The target was RNA 2',3'-cyclic phosphodiesterase from Jeotgalibacillus.

Target sequence: MQLEALEMSNPHYFIAAELPADVKEKIEKQKKQWSEKFKFKQWTHMEDLHITLAFLGAADEKEIEQYQRYLKEKIPELPAADLVIERTDYFGREANPRIFWIGPKDELGLQTLYNLVQQIVAKAGGTTEKRPYRPHITLAKKWIGNETFQLPESIQAIDFTVSSVALYRIHPAESPKYEVVARFMMQQ

Starting antibody Fv, with the heavy chain (HC) and light chain (LC) each numbered sequentially: VH: EVQLVESGGGLVQPGGSLRLSCAASGYISSFPGMNWVRQAPGKGLEWVGWIKIRNGKTTYAADFKRRFTFSLDTSKSTAYLQMNSLRAEDTAVYYCAKMGSDSQNTIVAFSVWGQGTLVTVSS VL: DIQMTQSPSSLSASVGDRVTITCSASQDKYSPYNWYQQKPGKAPKVLIYFADTLLSGVPSRFSGSGSGTDFTLTISSLQPEDFATYYCQQLNPLGSTFGQGTKVEIK

A model of the two together, with the target as the first chain:
């Protein structure tokens, strides 16, 4: 049972930076190697890899239409962001983490994109995130091994450009579970 | 602690050229970008532009785009500012400044500055 | 291009005074706004980033606030070492702009 599923009267959505297909494939290759060593309950499907910008929770059609209008207007104002994924990390306890993730080096463009999306969420009446932004790509959830998790020092660096933002709908019972509802291109 | 040292300033005639260097005490490849900022005598700060260390992409403030060129030598941990067709109004102290994370925190600001190098454009 | 307008351009104050400097951007670029202090003959140093976050080692008498296009630097009780020129900065993926500066002088 997922806590997010308790309010299933409306679908759940989020806004994220999209990863290019070749980047997903590179991550998948390393992720599969790690999945042979590390005992996590769930590993993210390759097609579900993303960098979250905002969680919207349950929303109706009118709310989603409003988000799409703001995103369509504003996302093209920002230039594409050049990222380097090489950091490995976790959320939760070091010995038995809740989430194992990889992430980019700090980058002004991604931070600016995050700030814009948070402003859009606030303008649409949603709840914004108050904690500092920690951009990441979730690889796995819930350590279930008997041994202590040993965080890899790094991933082989992956350079890529974020050129688009997507609004995703969540289908909790499927794999892959994220559906692109709309895509918004950044300034080229 | 990372340190930046500018060099290459001096007296140059109008129309002349000068190359400034910004040497870093650590590996420049750990920096997200290197900025150039100038300050004319008695005046405020003026951003000249930046170069992203990883991919060499440059952005220049509009007034400098045609006359100034940034480059890198990562093996020497050094950034360069090539200035051509110099004019009297280019007389300023030129700073380099590191943007991005430091050893302690991620900082989206110009967190480390050199002490500057003076460029004087005069006949 | 973005214009950054600081107010006032200069001010005179006494030790212990509360000092407020404002900065206005011509457009919101959804990016960090920073504050720098510069003393004569020295390079600038950052005091505040993300409008309100103090850099480690900066005295707590400095504070920043604001969002969008309007930002404020406050010195709650001016000290002798605070007489300097202060600059605001907008930093965004397409470039950066500094305000013209505010000189804080001893009265």
């Amino acid at each position: 049972m997922q806590l997010e599923a308790l309010e299933m009267s409306n679908p759940h959505y989020f806004i994220a930076a999209e990863l290019p297909a070749d980047v997903k494939e590179k991550i998948e290759k390393q992720k599969k190697q790690w999945s042979e060593k590390f005992k996590f309950k769930q590993w993210t499907h390759m097609e579900d890899l993303h960098i979250t910008l905002a969680f919207l929770g349950a929303a109706d059609e009118k709310e989603i239409e409003q988000y799409q209008r703001y995103l369509k207007e504003k996302i093209p104002e920002l230039p594409a962001a050049d990222l380097v994924i090489e950091r490995t990390d976790y959320f939760g306890r070091e010995a038995n983490p809740r989430i194992f993730w990889i992430g980019p080096k700090d980058e002004l463009g991604l931070q600016t994109l995050y700030n814009l999306v948070q402003q859009i969420v606030a303008k649409a009446g949603g709840t914004t995130e108050k904690r500092p932004y920690r951009p990441h790509i979730t690889l796995a959830k819930k350590w279930i091994g008997n041994e202590t998790f040993q965080l890899p020092e790094s991933i082989q660096a992956i350079d890529f450009t974020v050129s688009s933002v997507a609004l995703y709908r969540i289908h909790p019972a499927e794999s892959p579970k994220y559906e692109v509802v709309a895509r918004f291109m950044m300034q080229q | 602690e990372v340190q930046l040292v500018e060099s290459g300033g001096g007296l140059v005639q109008p129309g002349g050229s000068l190359r400034l260097s910004c040497a870093a005490s650590g590996y420049i490849s750990s920096f997200p970008g290197m900025n150039w900022v100038r300050q004319a005598p008695g005046k405020g700060l003026e951003w000249v532009g930046w170069i992203k260390i990883r991919n060499g992409k440059t952005t220049y403030a509009a007034d400098f785009k045609r006359r100034f060129t940034f480059s890198l030598d990562t093996s020497k941990s050094t950034a360069y500012l090539q200035m051509n067709s110099l004019r009297a109004e280019d007389t300023a102290v030129y700073y380099c400044a590191k943007m991005g994370s430091d050893s302690q925190n991620t900082i989206v600001a110009f967190s480390v500055w050199g002490q500057g190098t003076l460029v004087t454009v005069s006949s | 291009d973005i214009q950054m307008t600081q107010s006032p351009s200069s001010l005179s104050a006494s030790v212990g005074d509360r000092v407020t400097i404002t900065c206005s951007a011509s457009q919101d670029k959804y990016s960090p706004y920073n504050w720098y202090q510069q003393k004569p003959g020295k390079a600038p140093k950052v005091l505040i980033y993300f409008a309100d976050t103090l850099l480690s080692g900066v005295p707590s008498r400095f504070s920043g606030s604001g969002s969008g296009t309007d930002f404020t630097l406050t010195i709650s009780s001016l000290q002798p070492e605070d007489f300097a020129t202060y600059y605001c900065q907008q930093l965004n993926p397409l470039g950066s702009t500094f305000g013209q500066g505010t000189k804080v002088e001893i009265k």

All structures and changes in binding described here were computed, and none was measured.

The first mutant, LC Y30Q, gave a large predicted loss against the starting design. In CDR-L1, the tyrosine had hydrogen-bonded to target K74 and E77, lain against L116 and Q119, and made a backbone hydrogen bond to N115. The glutamine mutant could not be placed on the target with confidence, so its contacts were unknown. A smaller, flexible side chain probably could not stand in for the ring on this helical surface.

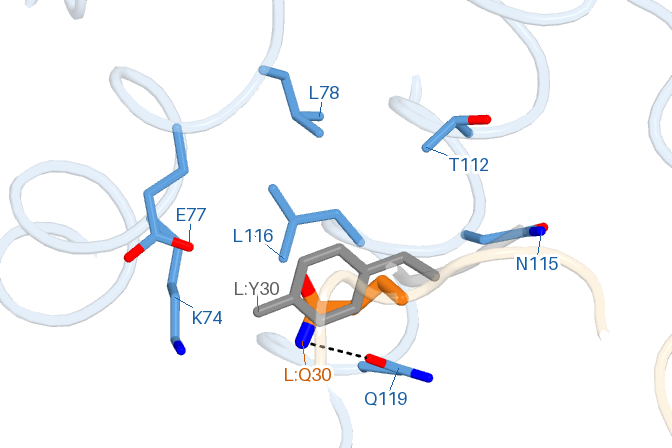
LC Y30Q is shown with target K74, E77, N115, L116 and Q119, with the old side chain gray, the new one orange and the target's residues blue. Each close-up shows one of several predicted models, with close polar atoms joined by dashes; only those that persist from model to model count as bonds in the text.

HC R54S together with LC Y30F made a poorer predicted binder. In CDR-H2, the arginine had rested on target V84 and formed a salt bridge with D159, whereas serine only grazed V84. Phenylalanine kept the tyrosine's packing and backbone bond but had no hydroxyl for target K74 and E77. The salt bridge from HC K52 to target D82 also gave way to a backbone hydrogen bond. Both replacements removed polar contacts, and either could have been costly.

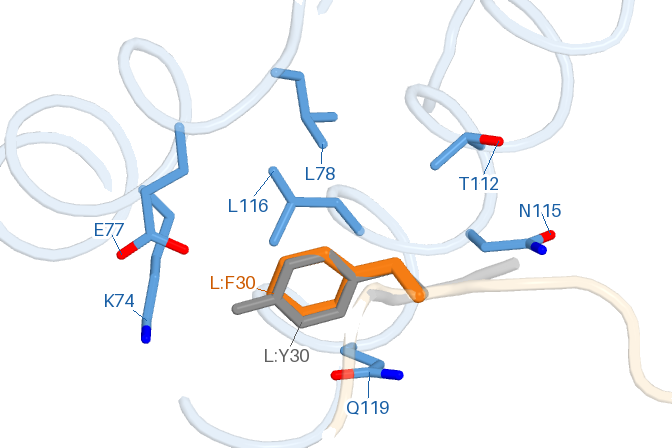
LC Y30F is shown with target K74, E77, N115, L116 and Q119.

The mutant carrying HC W50Y and HC V108R was expected to be a weaker binder. Both original side chains had packed against target L108. Tyrosine made no lasting contact, while arginine, in CDR-H3, formed a salt bridge with target D106 and a hydrogen bond with Q111. LC P32 lost touch with target L108 as well. The new polar bonds may not have made up for uncovering the leucine, though the two replacements' effects could not be separated.

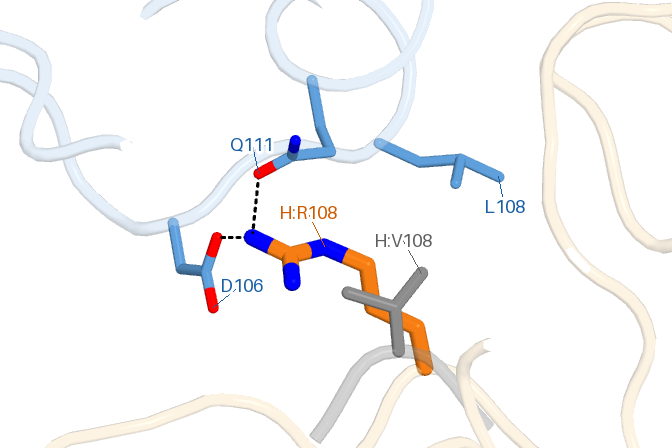
HC V108R is shown with target D106, L108 and Q111.

On its own, LC Y30F produced a predicted loss against the starting design, which was still the running best. The ring stayed on target L116 and Q119, but the hydrogen bonds to K74 and E77 were gone. So were the neighbouring bonds from LC D28 to target Q119 and from LC S31 to target T112. In this setting, the hydroxyl seemed to help position CDR-L1 as a whole.

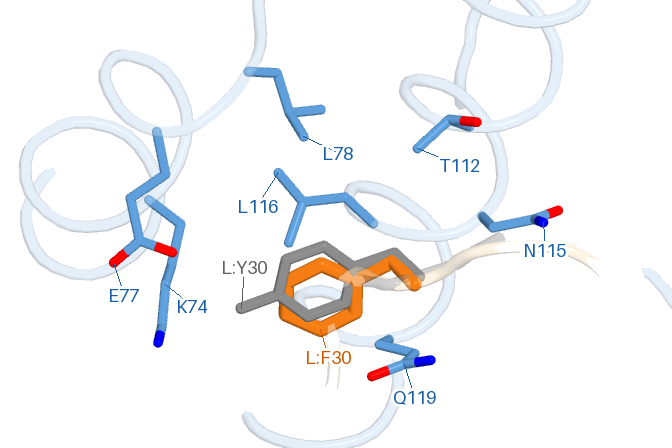
LC Y30F is shown beside target K74, E77, T112 and Q119.

LC P32N brought a predicted gain and became the running best. Proline had packed against target L108, whereas asparagine hydrogen-bonded to T112 and N115 on the same helical face. An amide can both donate and accept hydrogen bonds, which probably suited these polar neighbours. The gain came even though LC Y30 lost its bond to target K74 and LC S31 its bond to target T112.

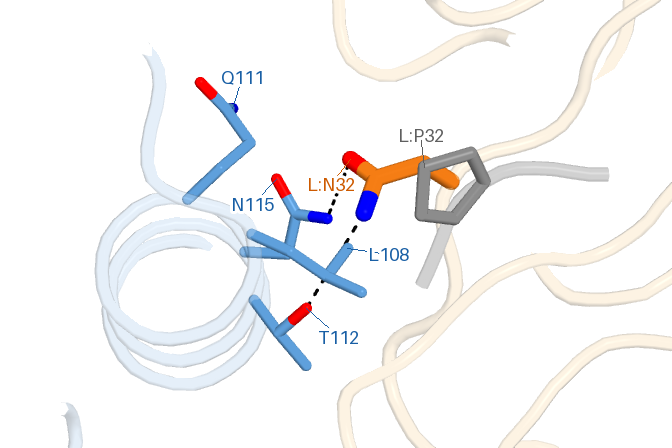
LC P32N is shown with target L108, Q111, T112 and N115.

Combining HC S101I with LC F50I gave a much poorer predicted binder than the running best. The backbone of HC S101, in CDR-H3, had hydrogen-bonded to target D106, and isoleucine did not keep that contact. In CDR-L2, the phenylalanine had lain against target Q111, which its replacement hardly reached. HC K52 and N55 also let go of target D82, and HC M99 of target L108. Such scattered losses suggested a shift in the heavy-chain loops, but could not be assigned to either replacement.

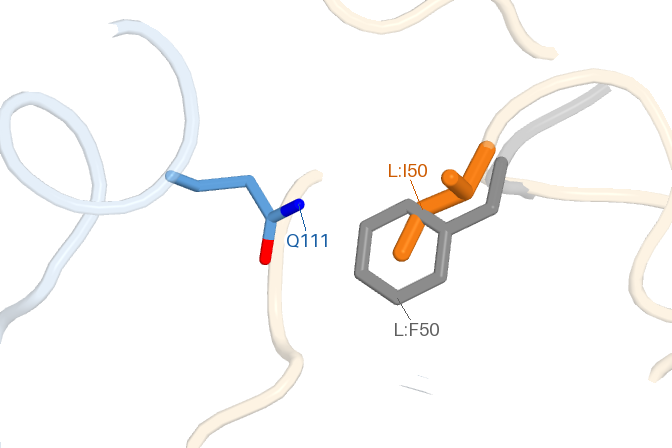
LC F50I is shown with target Q111.

A large predicted loss followed HC I107N with LC N92V. Both original residues had been marginal, the isoleucine near target D106 and the asparagine near target L108 and T112. The new asparagine packed against D106 and the valine against T112, while HC Q104 lost a backbone bond to target R87. These contacts did not explain so large a loss. The original side chains may have supported the shapes of CDR-H3 and CDR-L3.

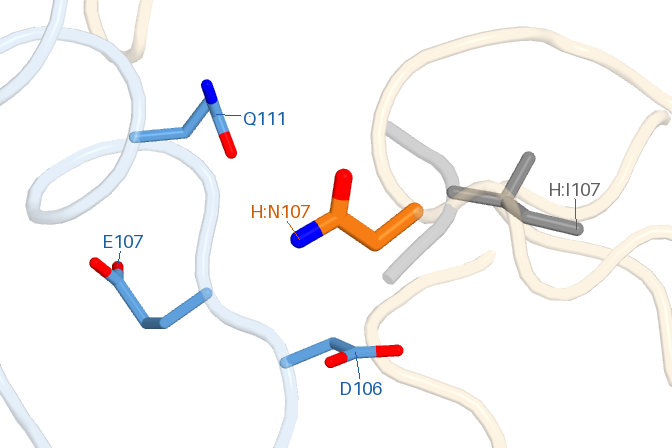
HC I107N is shown with target D106, E107 and Q111.

With HC V108F and LC T53R, the next mutant was expected to be a stronger binder, and both replacements entered the running best. Valine had touched target L108 and Q111, and the larger phenylalanine extended that packing to D106 and E107. In CDR-L2, threonine had made no lasting contact, but arginine reached the backbone of target K130 with a hydrogen bond and lay against P132. Either the broader packing or the longer reach could have outweighed the lost contacts, which included the salt bridge from HC K52 to target D82.

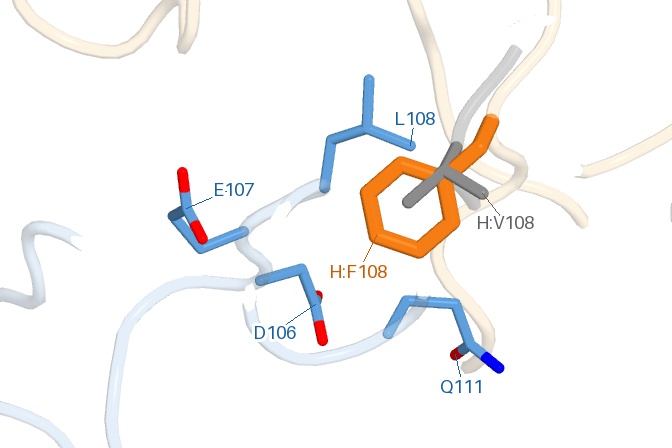
HC V108F is shown with target D106, E107, L108 and Q111.

LC S31T paired with LC R53I was a poorer predicted binder. Serine had only brushed target N115, and threonine made no stable contact. Isoleucine, shorter than arginine and unable to hydrogen-bond through its side chain, lost both target K130 and P132. This was consistent with a useful role for the arginine. However, LC D28 and Y30 also lost their bonds to target Q119 and E77, so a disturbed CDR-L1 may have contributed.

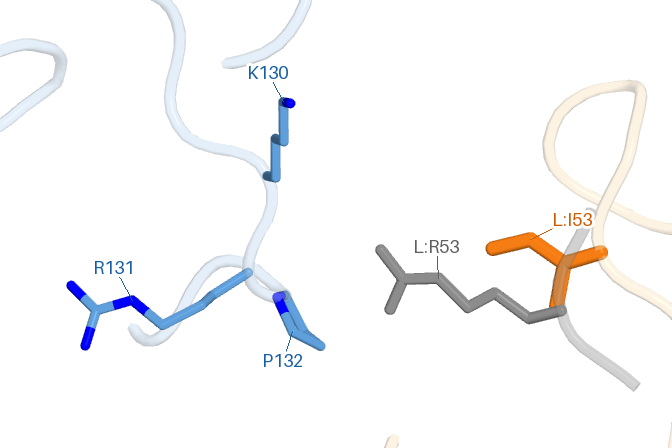
LC R53I is shown with target K130, R131 and P132.

LC K29T with LC L91I left predicted binding about the same, and neither was kept at this point. Threonine, like lysine, only grazed target T112. In CDR-L3, isoleucine packed against target L108 as leucine had, suggesting that either aliphatic shape could serve there.

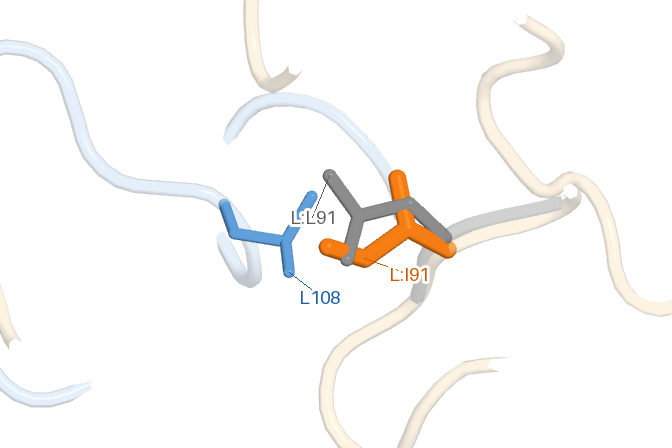
LC L91I is shown with target L108.

The mutant with HC K57L and LC D28T was expected to be a far weaker binder. The CDR-H2 lysine had formed a salt bridge with target D82 on a strand, and the CDR-L1 aspartate had hydrogen-bonded to target Q119 on a helix. The uncharged replacements scarcely reached these partners. Bonds from LC Y30 to target E77 and from LC R53 to the target K130 backbone also disappeared. Loosening separate edges of the interface at once probably accounted for the size of the loss.

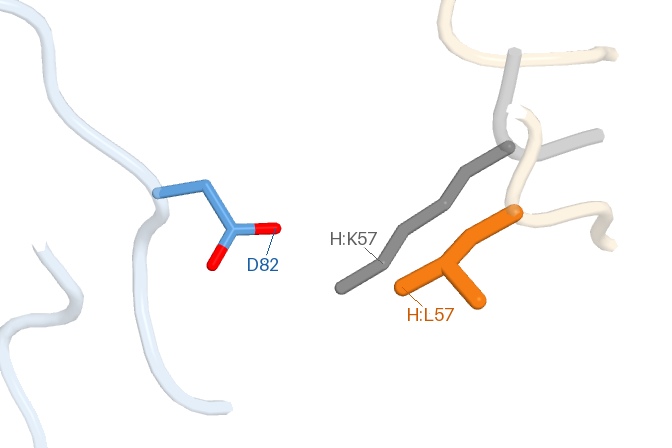
HC K57L is shown with target D82.

Pairing LC L91I with LC P93A yielded a predicted gain, and both joined the running best. Isoleucine again preserved the contact with target L108. In CDR-L3, proline had packed against target P79, L108, G109 and T112. Alanine kept P79 and T112 and added a backbone hydrogen bond to T112, plausibly because it has the backbone NH that proline lacks. LC K29 also gained a salt bridge with target E77. The earlier neutral mutant containing LC L91I hinted that alanine mattered more, although it was never tested alone.

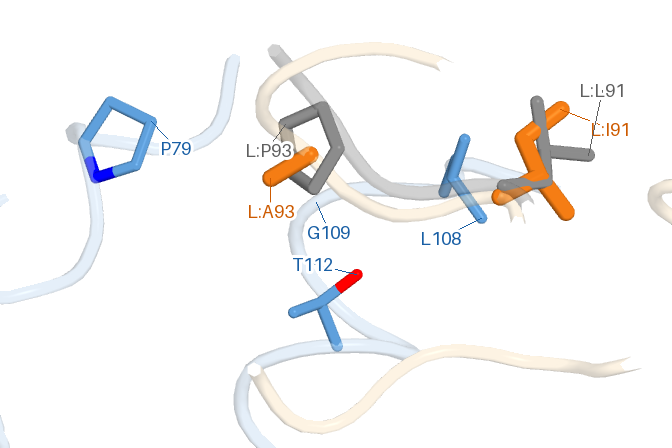
LC P93A and LC L91I are shown with target P79, L108, G109 and T112.

LC F50M made little predicted difference and was not carried forward. Methionine lost the phenylalanine's packing against target Q111, and nothing else changed appreciably. That contact therefore seemed dispensable here, which hinted that the earlier loss with LC F50I arose from its partner replacement or from isoleucine's branched shape.

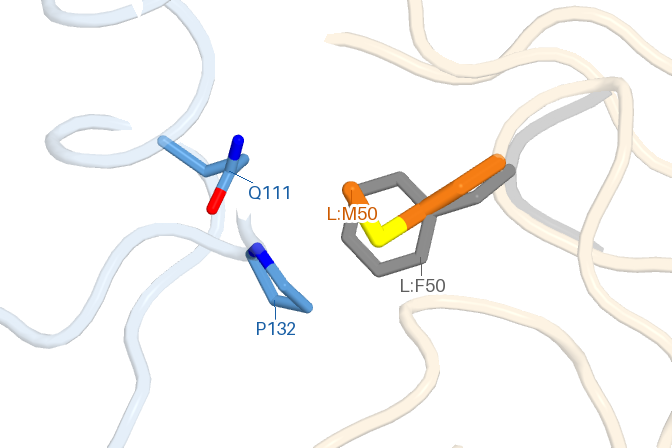
LC F50M is shown with target Q111 and P132.

Made in the current running best, LC Y30F was an equally good predicted binder, and tyrosine was retained. Phenylalanine lost the contact with target E77 but kept the backbone bond to N115 and the packing on N115, L116 and Q119. Unlike in the starting design, no neighbouring contacts were lost. The hydroxyl may have mattered less now that its bond to target K74 was already gone and LC K29 and N32 helped hold the loop.

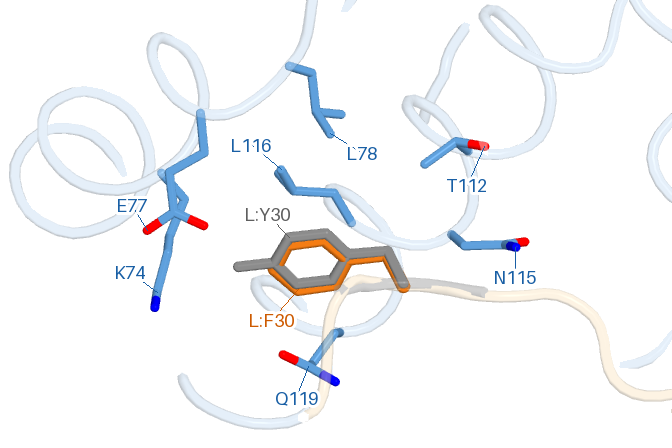
LC Y30F is shown with target E77, N115, L116 and Q119.

HC W50Y alone caused no clear predicted change, and the running best stayed as it was. The CDR-H2 tryptophan by now only skimmed target L108, and tyrosine made no lasting contact, so there was probably little to lose. This did not clear HC W50Y of a part in the earlier loss, when the tryptophan still packed against that leucine.

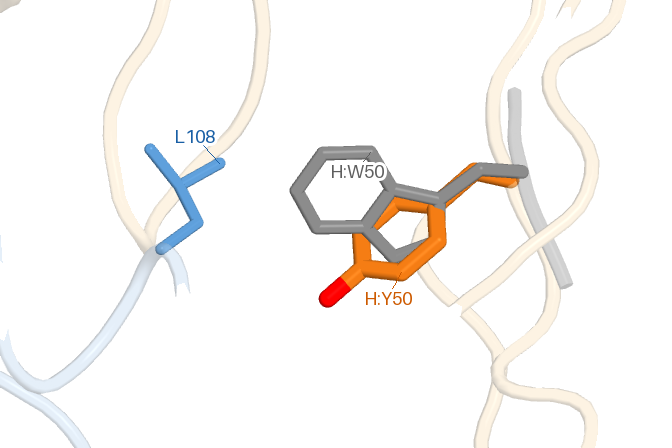
HC W50Y is shown with target L108.

The best design overall carried HC V108F and LC P32N, T53R, L91I and P93A. It had a confidently modelled interface and was expected to be a much stronger binder than the starting design.

Final sequence: VH: EVQLVESGGGLVQPGGSLRLSCAASGYISSFPGMNWVRQAPGKGLEWVGWIKIRNGKTTYAADFKRRFTFSLDTSKSTAYLQMNSLRAEDTAVYYCAKMGSDSQNTIFAFSVWGQGTLVTVSS VL: DIQMTQSPSSLSASVGDRVTITCSASQDKYSNYNWYQQKPGKAPKVLIYFADRLLSGVPSRFSGSGSGTDFTLTISSLQPEDFATYYCQQINALGSTFGQGTKVEIK

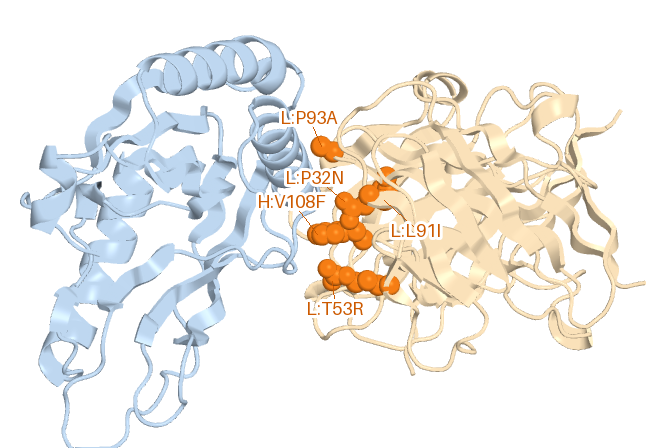
The whole final complex is shown with the target pale blue, the binder pale orange and the side chains that differ from the start as orange spheres.

Overall, the predictions favored hydrophobic cover for target L108, supplied by an aromatic residue at HC 108, methionine at HC 99 and leucine or isoleucine at LC 91. On the same helical surface, they favored an aromatic ring at LC 30 against target L116 and Q119, with tyrosine the safer choice. Target T112 and N115 were suited by hydrogen-bond partners, namely asparagine at LC 32 and, less certainly, the alanine backbone at LC 93. At the edges, the favored designs had positive side chains at HC 54 and 57 for target D159 and D82, aspartate at LC 28 for target Q119, and arginine at LC 53 reaching target P132, though these were only tested in pairs of replacements.

The predictions argued against glutamine at LC 30 and against stripping the charged edge contacts. More tentatively, they disfavored arginine at HC 108 and the paired replacements involving HC S101, HC I107 and LC N92. Late in the series, HC 50 tolerated tyrosine and LC 50 tolerated methionine with no predicted cost.